The site on this Spiroplasma deoxycytidylate deaminase poses a mixed chemical problem. Much of it is loop, with aromatic rings lying among acidic and basic side chains, so a binder has to cover greasy surfaces while finding partners for the polar groups beside them.

Target sequence: MESIHLYKIMKKRNNYIDWDTYFLAMVELNAMRSKDPNTQVGAVVVNDLKHIIASGYNGLPRGLNDDDFPWSREGKWEETKYPYVVHAEANAILSATFSVRGCTMYTSQFPCYECAKTIVQAGITKVIYSDNKYKDTIQNQVSKKILTTAKVDLVYKKAIKVIIE

Starting design, a 79-residue minibinder: HMSIREQYVAVVLEIARDRGASPEDLDALREQVKSIAESADDDRDFVVEQFSFMLQDFKATAEDQERLIRAIERAQRSR

Backbone model:
Amino acid sequence: MESIHLYKIMKKRNNYIDWDTYFLAMVELNAMRSKDPNTQVGAVVVNDLKHIIASGYNGLPRGLNDDDFPWSREGKWEETKYPYVVHAEANAILSATFSVRGCTMYTSQFPCYECAKTIVQAGITKVIYSDNKYKDTIQNQVSKKILTTAKVDLVYKKAIKVIIE
Amino acid sequence: HMSIREQYVAVVLEIARDRGASPEDLDALREQVKSIAESADDDRDFVVEQFSFMLQDFKATAEDQERLIRAIERAQRSR
């Protein structure tokens, strides 16, 4: 009788966050690794067992020293960040040590059309994104068309704010 | 006083025209630039990236890309 009474008192905590909220928070944490002073984006690839297979943030290609290459938005094109920076989605997919086929990608921003092509070719079947402020651009419409035509599931979910104290 | 949209259209079409874009290509570029300007005119990184991709099809030179970046910077500063 005491064990049953104690069992009723000790119930699971109910204020835990759901998986999608958890992984979108991980995306925000990954974005905090970006050294880009103006644009920080993250991506996380998750399998059906809720294991993180890969993660990425926007940055320079591997082997390029972040202190030796430009982050400027002004000057000659080859002296700016623009030709060098790789998107978070591409970095996540390319860093995977396991197959990402059939996985879900979580991202802070709706994928651009270049990343949409990479997502499809990698075999990712679902994208959960927390922002799509460029939804009305033709480029974003092309990205959506690529993904939906390839039967990639698209889900919007608002991310929670992550604070490091 | 040209609007930010008008300034973006002007620089992209000028570069594309200098690189031999057809009238049909220029019309398509105009519509793409307008859609970006309506949705994201204040996001310099997005705007530069998208316009640079669009101009790659016309073999824009490094000098053309510099013209683009300068024009975008100038347009955003005049806000």

Every structure and outcome here is a computed prediction, untested by experiment.

At the start, the binder's second helix lies along target T137, I138 and Q139, and the next loop meets target K133 and Y134. Its third helix reaches target R73, K81, Y82 and H87, and its fourth sits against target residues 74 to 77. Each variant carries swaps in the binder and is compared with the running best, initially the starting design.

## Variant 1: A40Y, E73Y

The predicted consequence of A40Y and E73Y for complex formation is a loss. Binder A40 rests against target Y134, while binder E73 sits beside the like-charged target E74. With both tyrosines, no reliable pose emerges. Removing a repulsion sounds attractive, but either ring may be too bulky.

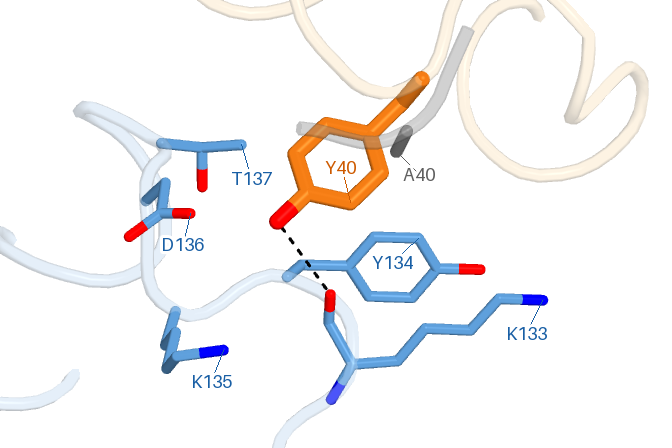
A40Y near target K133 to T137, with the old side chain gray, the new one orange and the target's residues blue. These views use one predicted model apiece and draw its polar contacts as dashes; only those that persist from model to model count as bonds in the text.

## Variant 2: E31Y

With E31Y, the binder's hold is expected to loosen. Binder E31 only grazes target I138, yet tyrosine here leaves the placement uncertain. So faint a contact does not explain the loss.

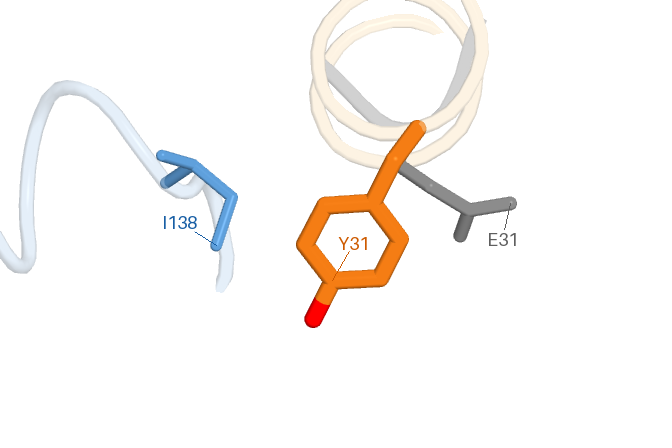
E31Y beside target I138.

## Variant 3: E66S

In predicted binding, E66S is a large improvement over the running best. The glutamate lies against target G75 and K76. Serine keeps the K76 contact and hydrogen-bonds to the backbone of target W77. Elsewhere, binder A62 now meets that tryptophan, and binder F53 reaches target Y113 and E114. A short polar side chain probably lets the helix settle closer to the loop. E66S is carried forward.

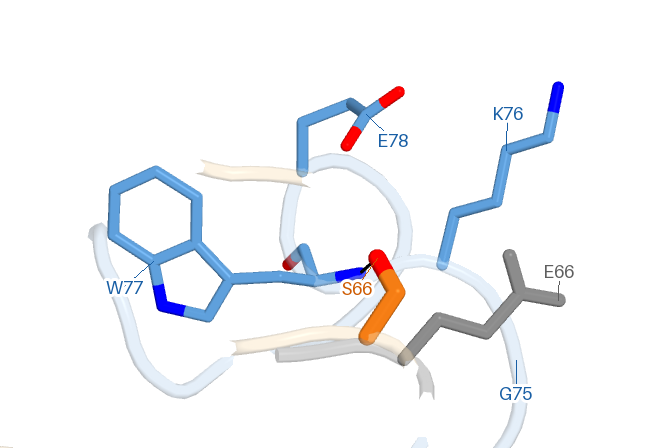
E66S beside target G75, K76, W77 and E78.

## Variant 4: Q50G, S66F

Together, Q50G and S66F sharply decrease the computed affinity, and no convincing complex forms. Glycine removes the side chain resting on target Q139 and tends to destabilize helices. Phenylalanine lacks the hydroxyl that bonds to the target W77 backbone, and needs far more room. Either could be responsible.

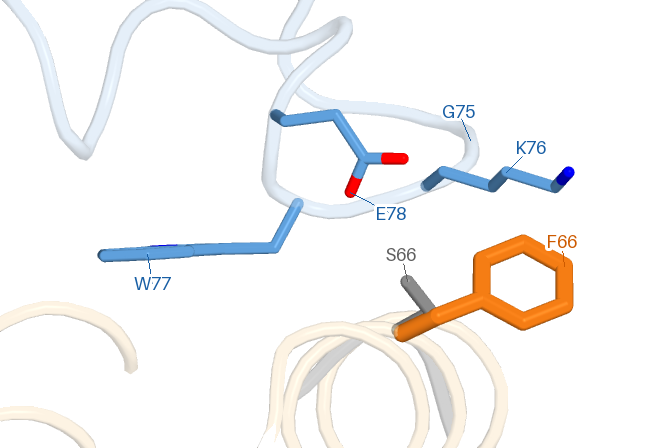
S66F beside target G75, K76, W77 and E78.

## Variant 5: I36T, F53L, Q65I, R77K

The variant with I36T, F53L, Q65I and R77K is predicted to engage the target less strongly than the running best. Binder L53 and I65 keep their predecessors' partners. Binder T36 trades packing on target T137 and Q139 for a hydrogen bond to Q139, while binder Q32 loses its own bond to that residue. Lysine at binder position 77 drops the arginine's salt bridge to target E74. These losses may add up, though none is isolated.

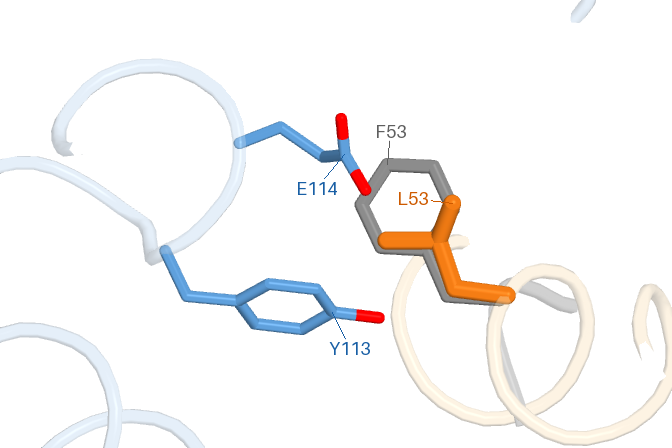
F53L beside target Y113 and E114.

## Variant 6: Q65L

According to the prediction, Q65L makes the binder worse at holding the target. Leucine lies on target W77 as glutamine does, but binder F46 loses target T137 and binder I69 loses target Y82. In this setting, the swap seems to shift the wider fit.

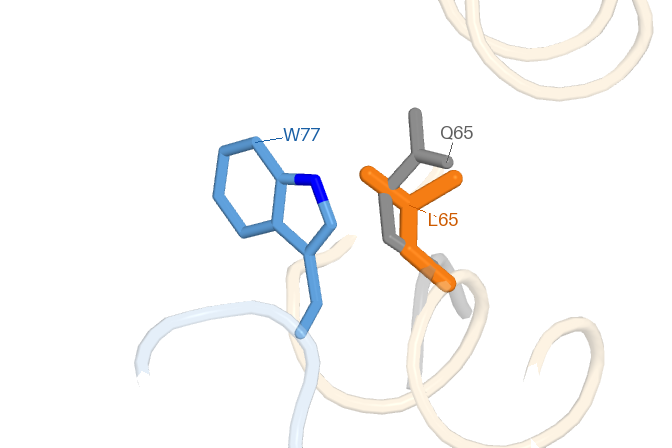
Q65L beside target W77.

## Variant 7: R44K, E49Y

For R44K with E49Y, the computed result is a large loss, with no dependable pose. Binder R44 lies along target R73 and forms a salt bridge with target E74, while binder E49 hydrogen-bonds to target H87. Lysine keeps the charge but lacks arginine's flat, multi-pronged tip, and tyrosine replaces an acid with a bulky ring. Either might upset this polar patch.

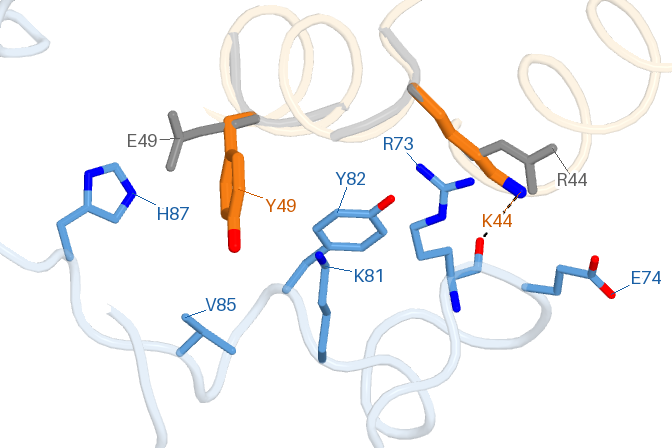
R44K and E49Y among target R73, E74, K81, Y82 and H87.

## Variant 8: Q50V, I69Y

Given Q50V and I69Y, the modelled grip loosens greatly, and the binder finds no settled position. Binder I69 nestles among target E74, W77, T80 and Y82, where tyrosine may not fit. Valine may also be too short to replace glutamine against target Q139.

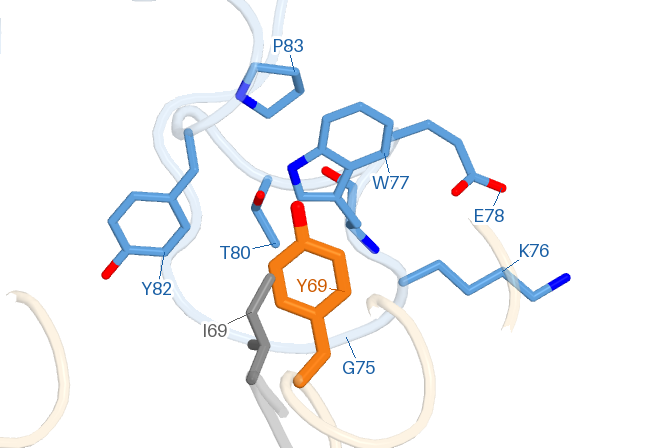
I69Y laid onto the earlier design's pose, near target W77, T80 and Y82.

## Variant 9: I36M, E49Q

I36M with E49Q is a big step backward in predicted binding. Methionine replaces a compact, branched side chain against target T137 and Q139, and glutamine removes the charge facing target H87. Both look conservative, yet no trustworthy pose remains. Binder E49 has now changed in two large losses, which suggests without proving that the acid matters.

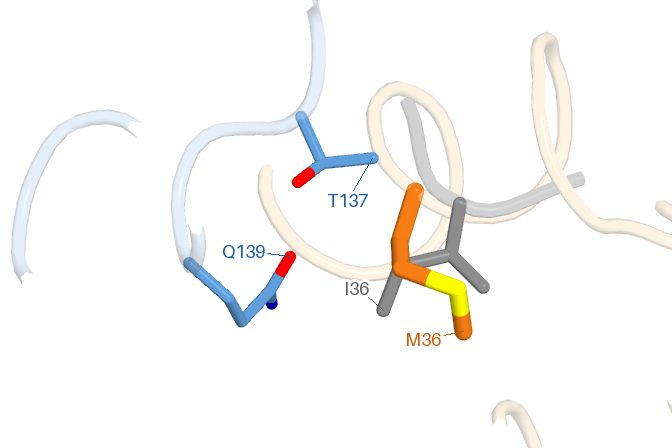
I36M beside target T137 and Q139.

## Variant 10: E31R

E31R lowers the binder's expected affinity. Arginine only brushes target I138, just as glutamate does, so contacts offer no explanation. Since tyrosine also loses here, the negative charge may help, perhaps within the binder itself.

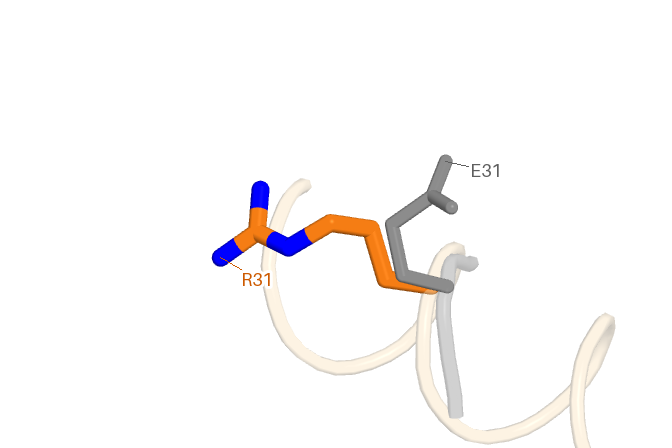
E31R, with no target residue close enough to be drawn.

## Variant 11: F46M, V48D, E49P, E73I

With F46M, V48D, E49P and E73I, the binder is predicted to engage far more weakly, and its placement is unresolved. The swaps remove a ring from target Y134, put a charge where valine covers target Y82, replace the partner of target H87 with helix-breaking proline, and remove the acid beside target E74. The first three all offer plausible causes.

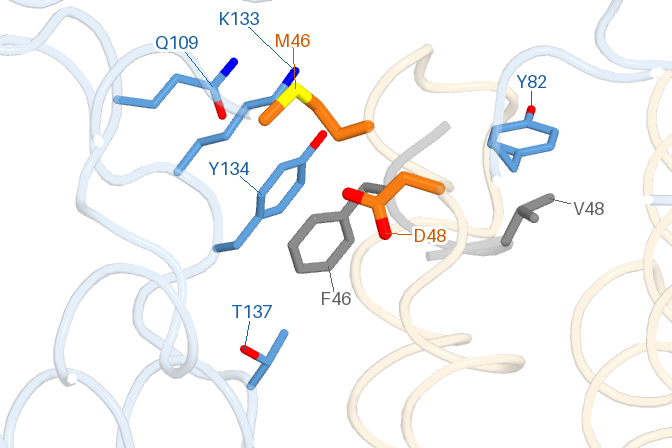
F46M and V48D laid onto the earlier design's pose, near target Y82, Y134 and T137.

## Variant 12: V9L, F53K

The prediction has V9L and F53K making the binder better at holding the target. Binder position 9 has no lasting target contact with either side chain. Binder K53 gives up the phenylalanine's contact with target Y113 but stays against target E114. A positive charge plausibly suits that acid, although no salt bridge appears and leucine could contribute through the binder's fold. Both swaps are kept.

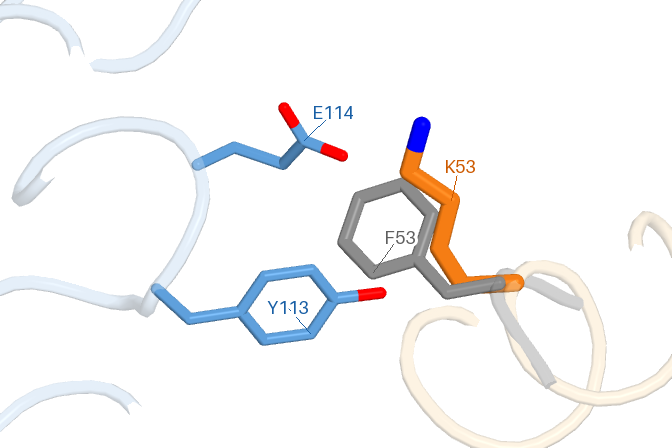
F53K beside target Y113 and E114.

## Variant 13: D41P, Q65L

D41P and Q65L bring a predicted gain in complex formation. Binder L65 covers target W77, as the glutamine does, and position 41 stays clear of the target. Q65L loses on its own in variant 6, so the difference presumably comes from proline stiffening the binder's loop, or from the swaps adopted since. Both changes join the running best.

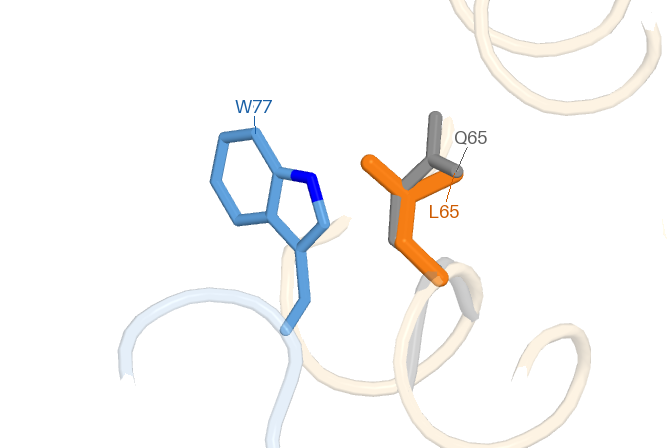
Q65L beside target W77.

## Variant 14: D18E, K34E, F46Y, A62P

With D18E, K34E, F46Y and A62P, the hold is expected to tighten. Binder Y46 keeps the ring contacts with target Y134 and T137 and adds a hydrogen bond to T137. Binder P62 rests on target W77, as alanine does, while binder I36 slips off target Q139. Positions 18 and 34 make no stable target contact. The new bond is an appealing explanation, but the credit cannot be divided. All four are carried forward.

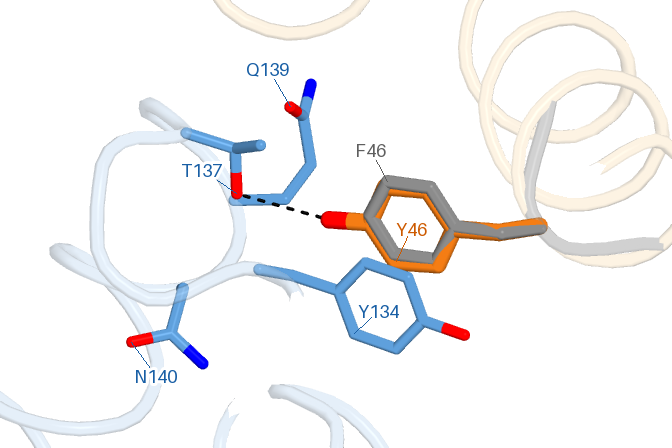
F46Y near target Y134, T137, Q139 and N140.

## Variant 15: S39A

In computed binding, S39A is neither a gain nor a loss. Serine skims target D136 and T137, and alanine skims only T137, so the hydroxyl appears to contribute little. The running best keeps its serine.

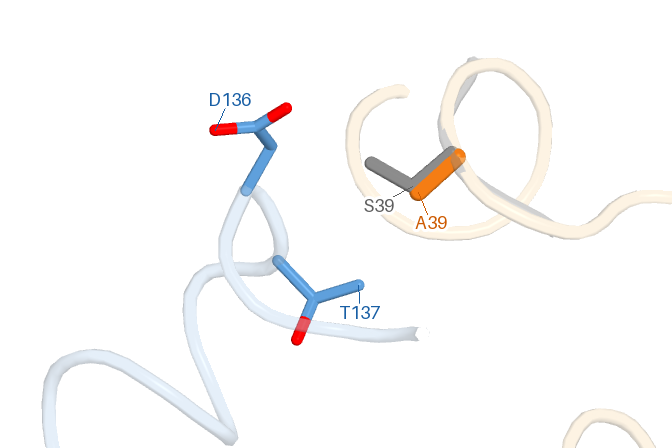
S39A beside target D136 and T137.

## Variant 16: Y46W, K53S, P62G, L65F

Y46W, K53S, P62G and L65F together cut the predicted affinity steeply. Binder W46 keeps the packing but loses the hydrogen bond to target T137, and binder I36 leaves that residue too. Binder S53 exchanges target E114 for a hydrogen bond to target Y113. Binder F65 stays on target W77, but G62 hardly reaches it. New contacts, from binder S39 to the target K133 backbone and binder I69 to target Y82, apparently cannot compensate.

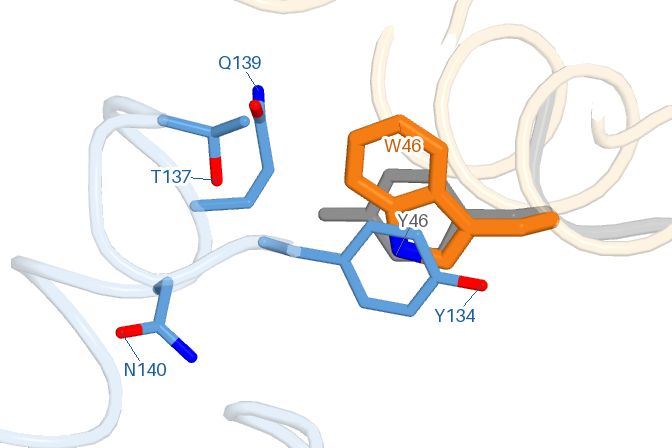
Y46W near target Y134, T137, Q139 and N140.

## Variant 17: I36Q, Q56L

The I36Q and Q56L variant engages the target much less strongly in the prediction. Binder Q36 only grazes target T137, and binder Y46 stops packing on it. Binder L56 loses the glutamine's faint touch on target W77, while binder I69 regains target Y82. Uncovering T137 may be the main cost, though the swaps are not separated.

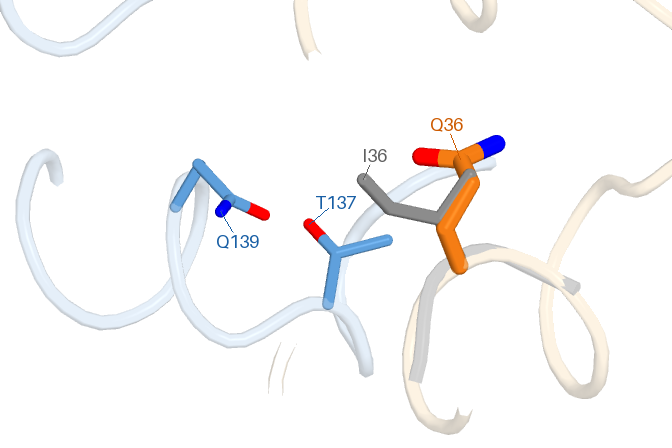
I36Q beside target T137 and Q139.

## What this target wants

The overall best is variant 14, which has a confidently modelled interface and is predicted to bind far better than the start. It carries V9L, D18E, K34E, D41P, F46Y, F53K, A62P, Q65L and E66S.

Final design: HMSIREQYLAVVLEIARERGASPEDLDALREQVESIAESAPDDRDYVVEQFSKMLQDFKATPEDLSRLIRAIERAQRSR

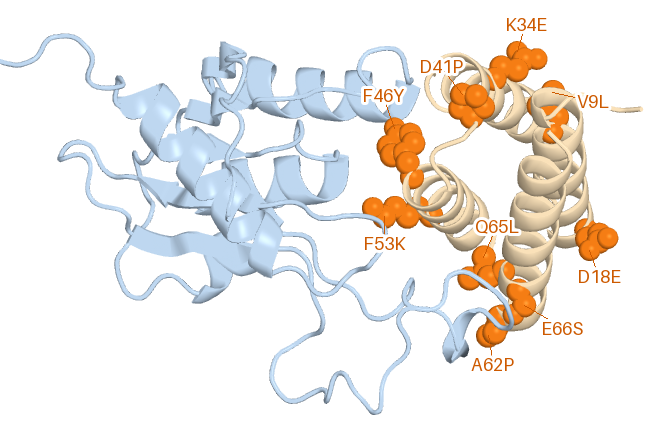
The final complex, with the target pale blue, the binder pale orange and side chains that differ from the start as orange spheres.

Around target W77, the predictions most clearly favor a small hydrogen-bonding side chain at binder position 66, the only swap to win on its own. Binder P62, L65 and I69 provide modestly sized nonpolar cover for the ring, though leucine's value depends on context.

Along target Y134 to Q139, they favor small A40, branched I36, glutamine at 50 and a hydroxyl-bearing ring at 46. Binder Q32, S35 and D43 add polar contacts here but are never varied.

In the charged center, the favored design retains binder R44 against target E74, V48 on target Y82 and E49 at target H87, and places K53 beside target E114. The unvaried binder D45 forms salt bridges with target R73 and K81.

The predictions argue against adding aromatic bulk at binder positions 40, 66 or 69, putting glycine or proline within the third helix, replacing I36 or E49, and disturbing even the peripheral E31. Apart from E31, those warnings come from combined swaps, so each is tentative.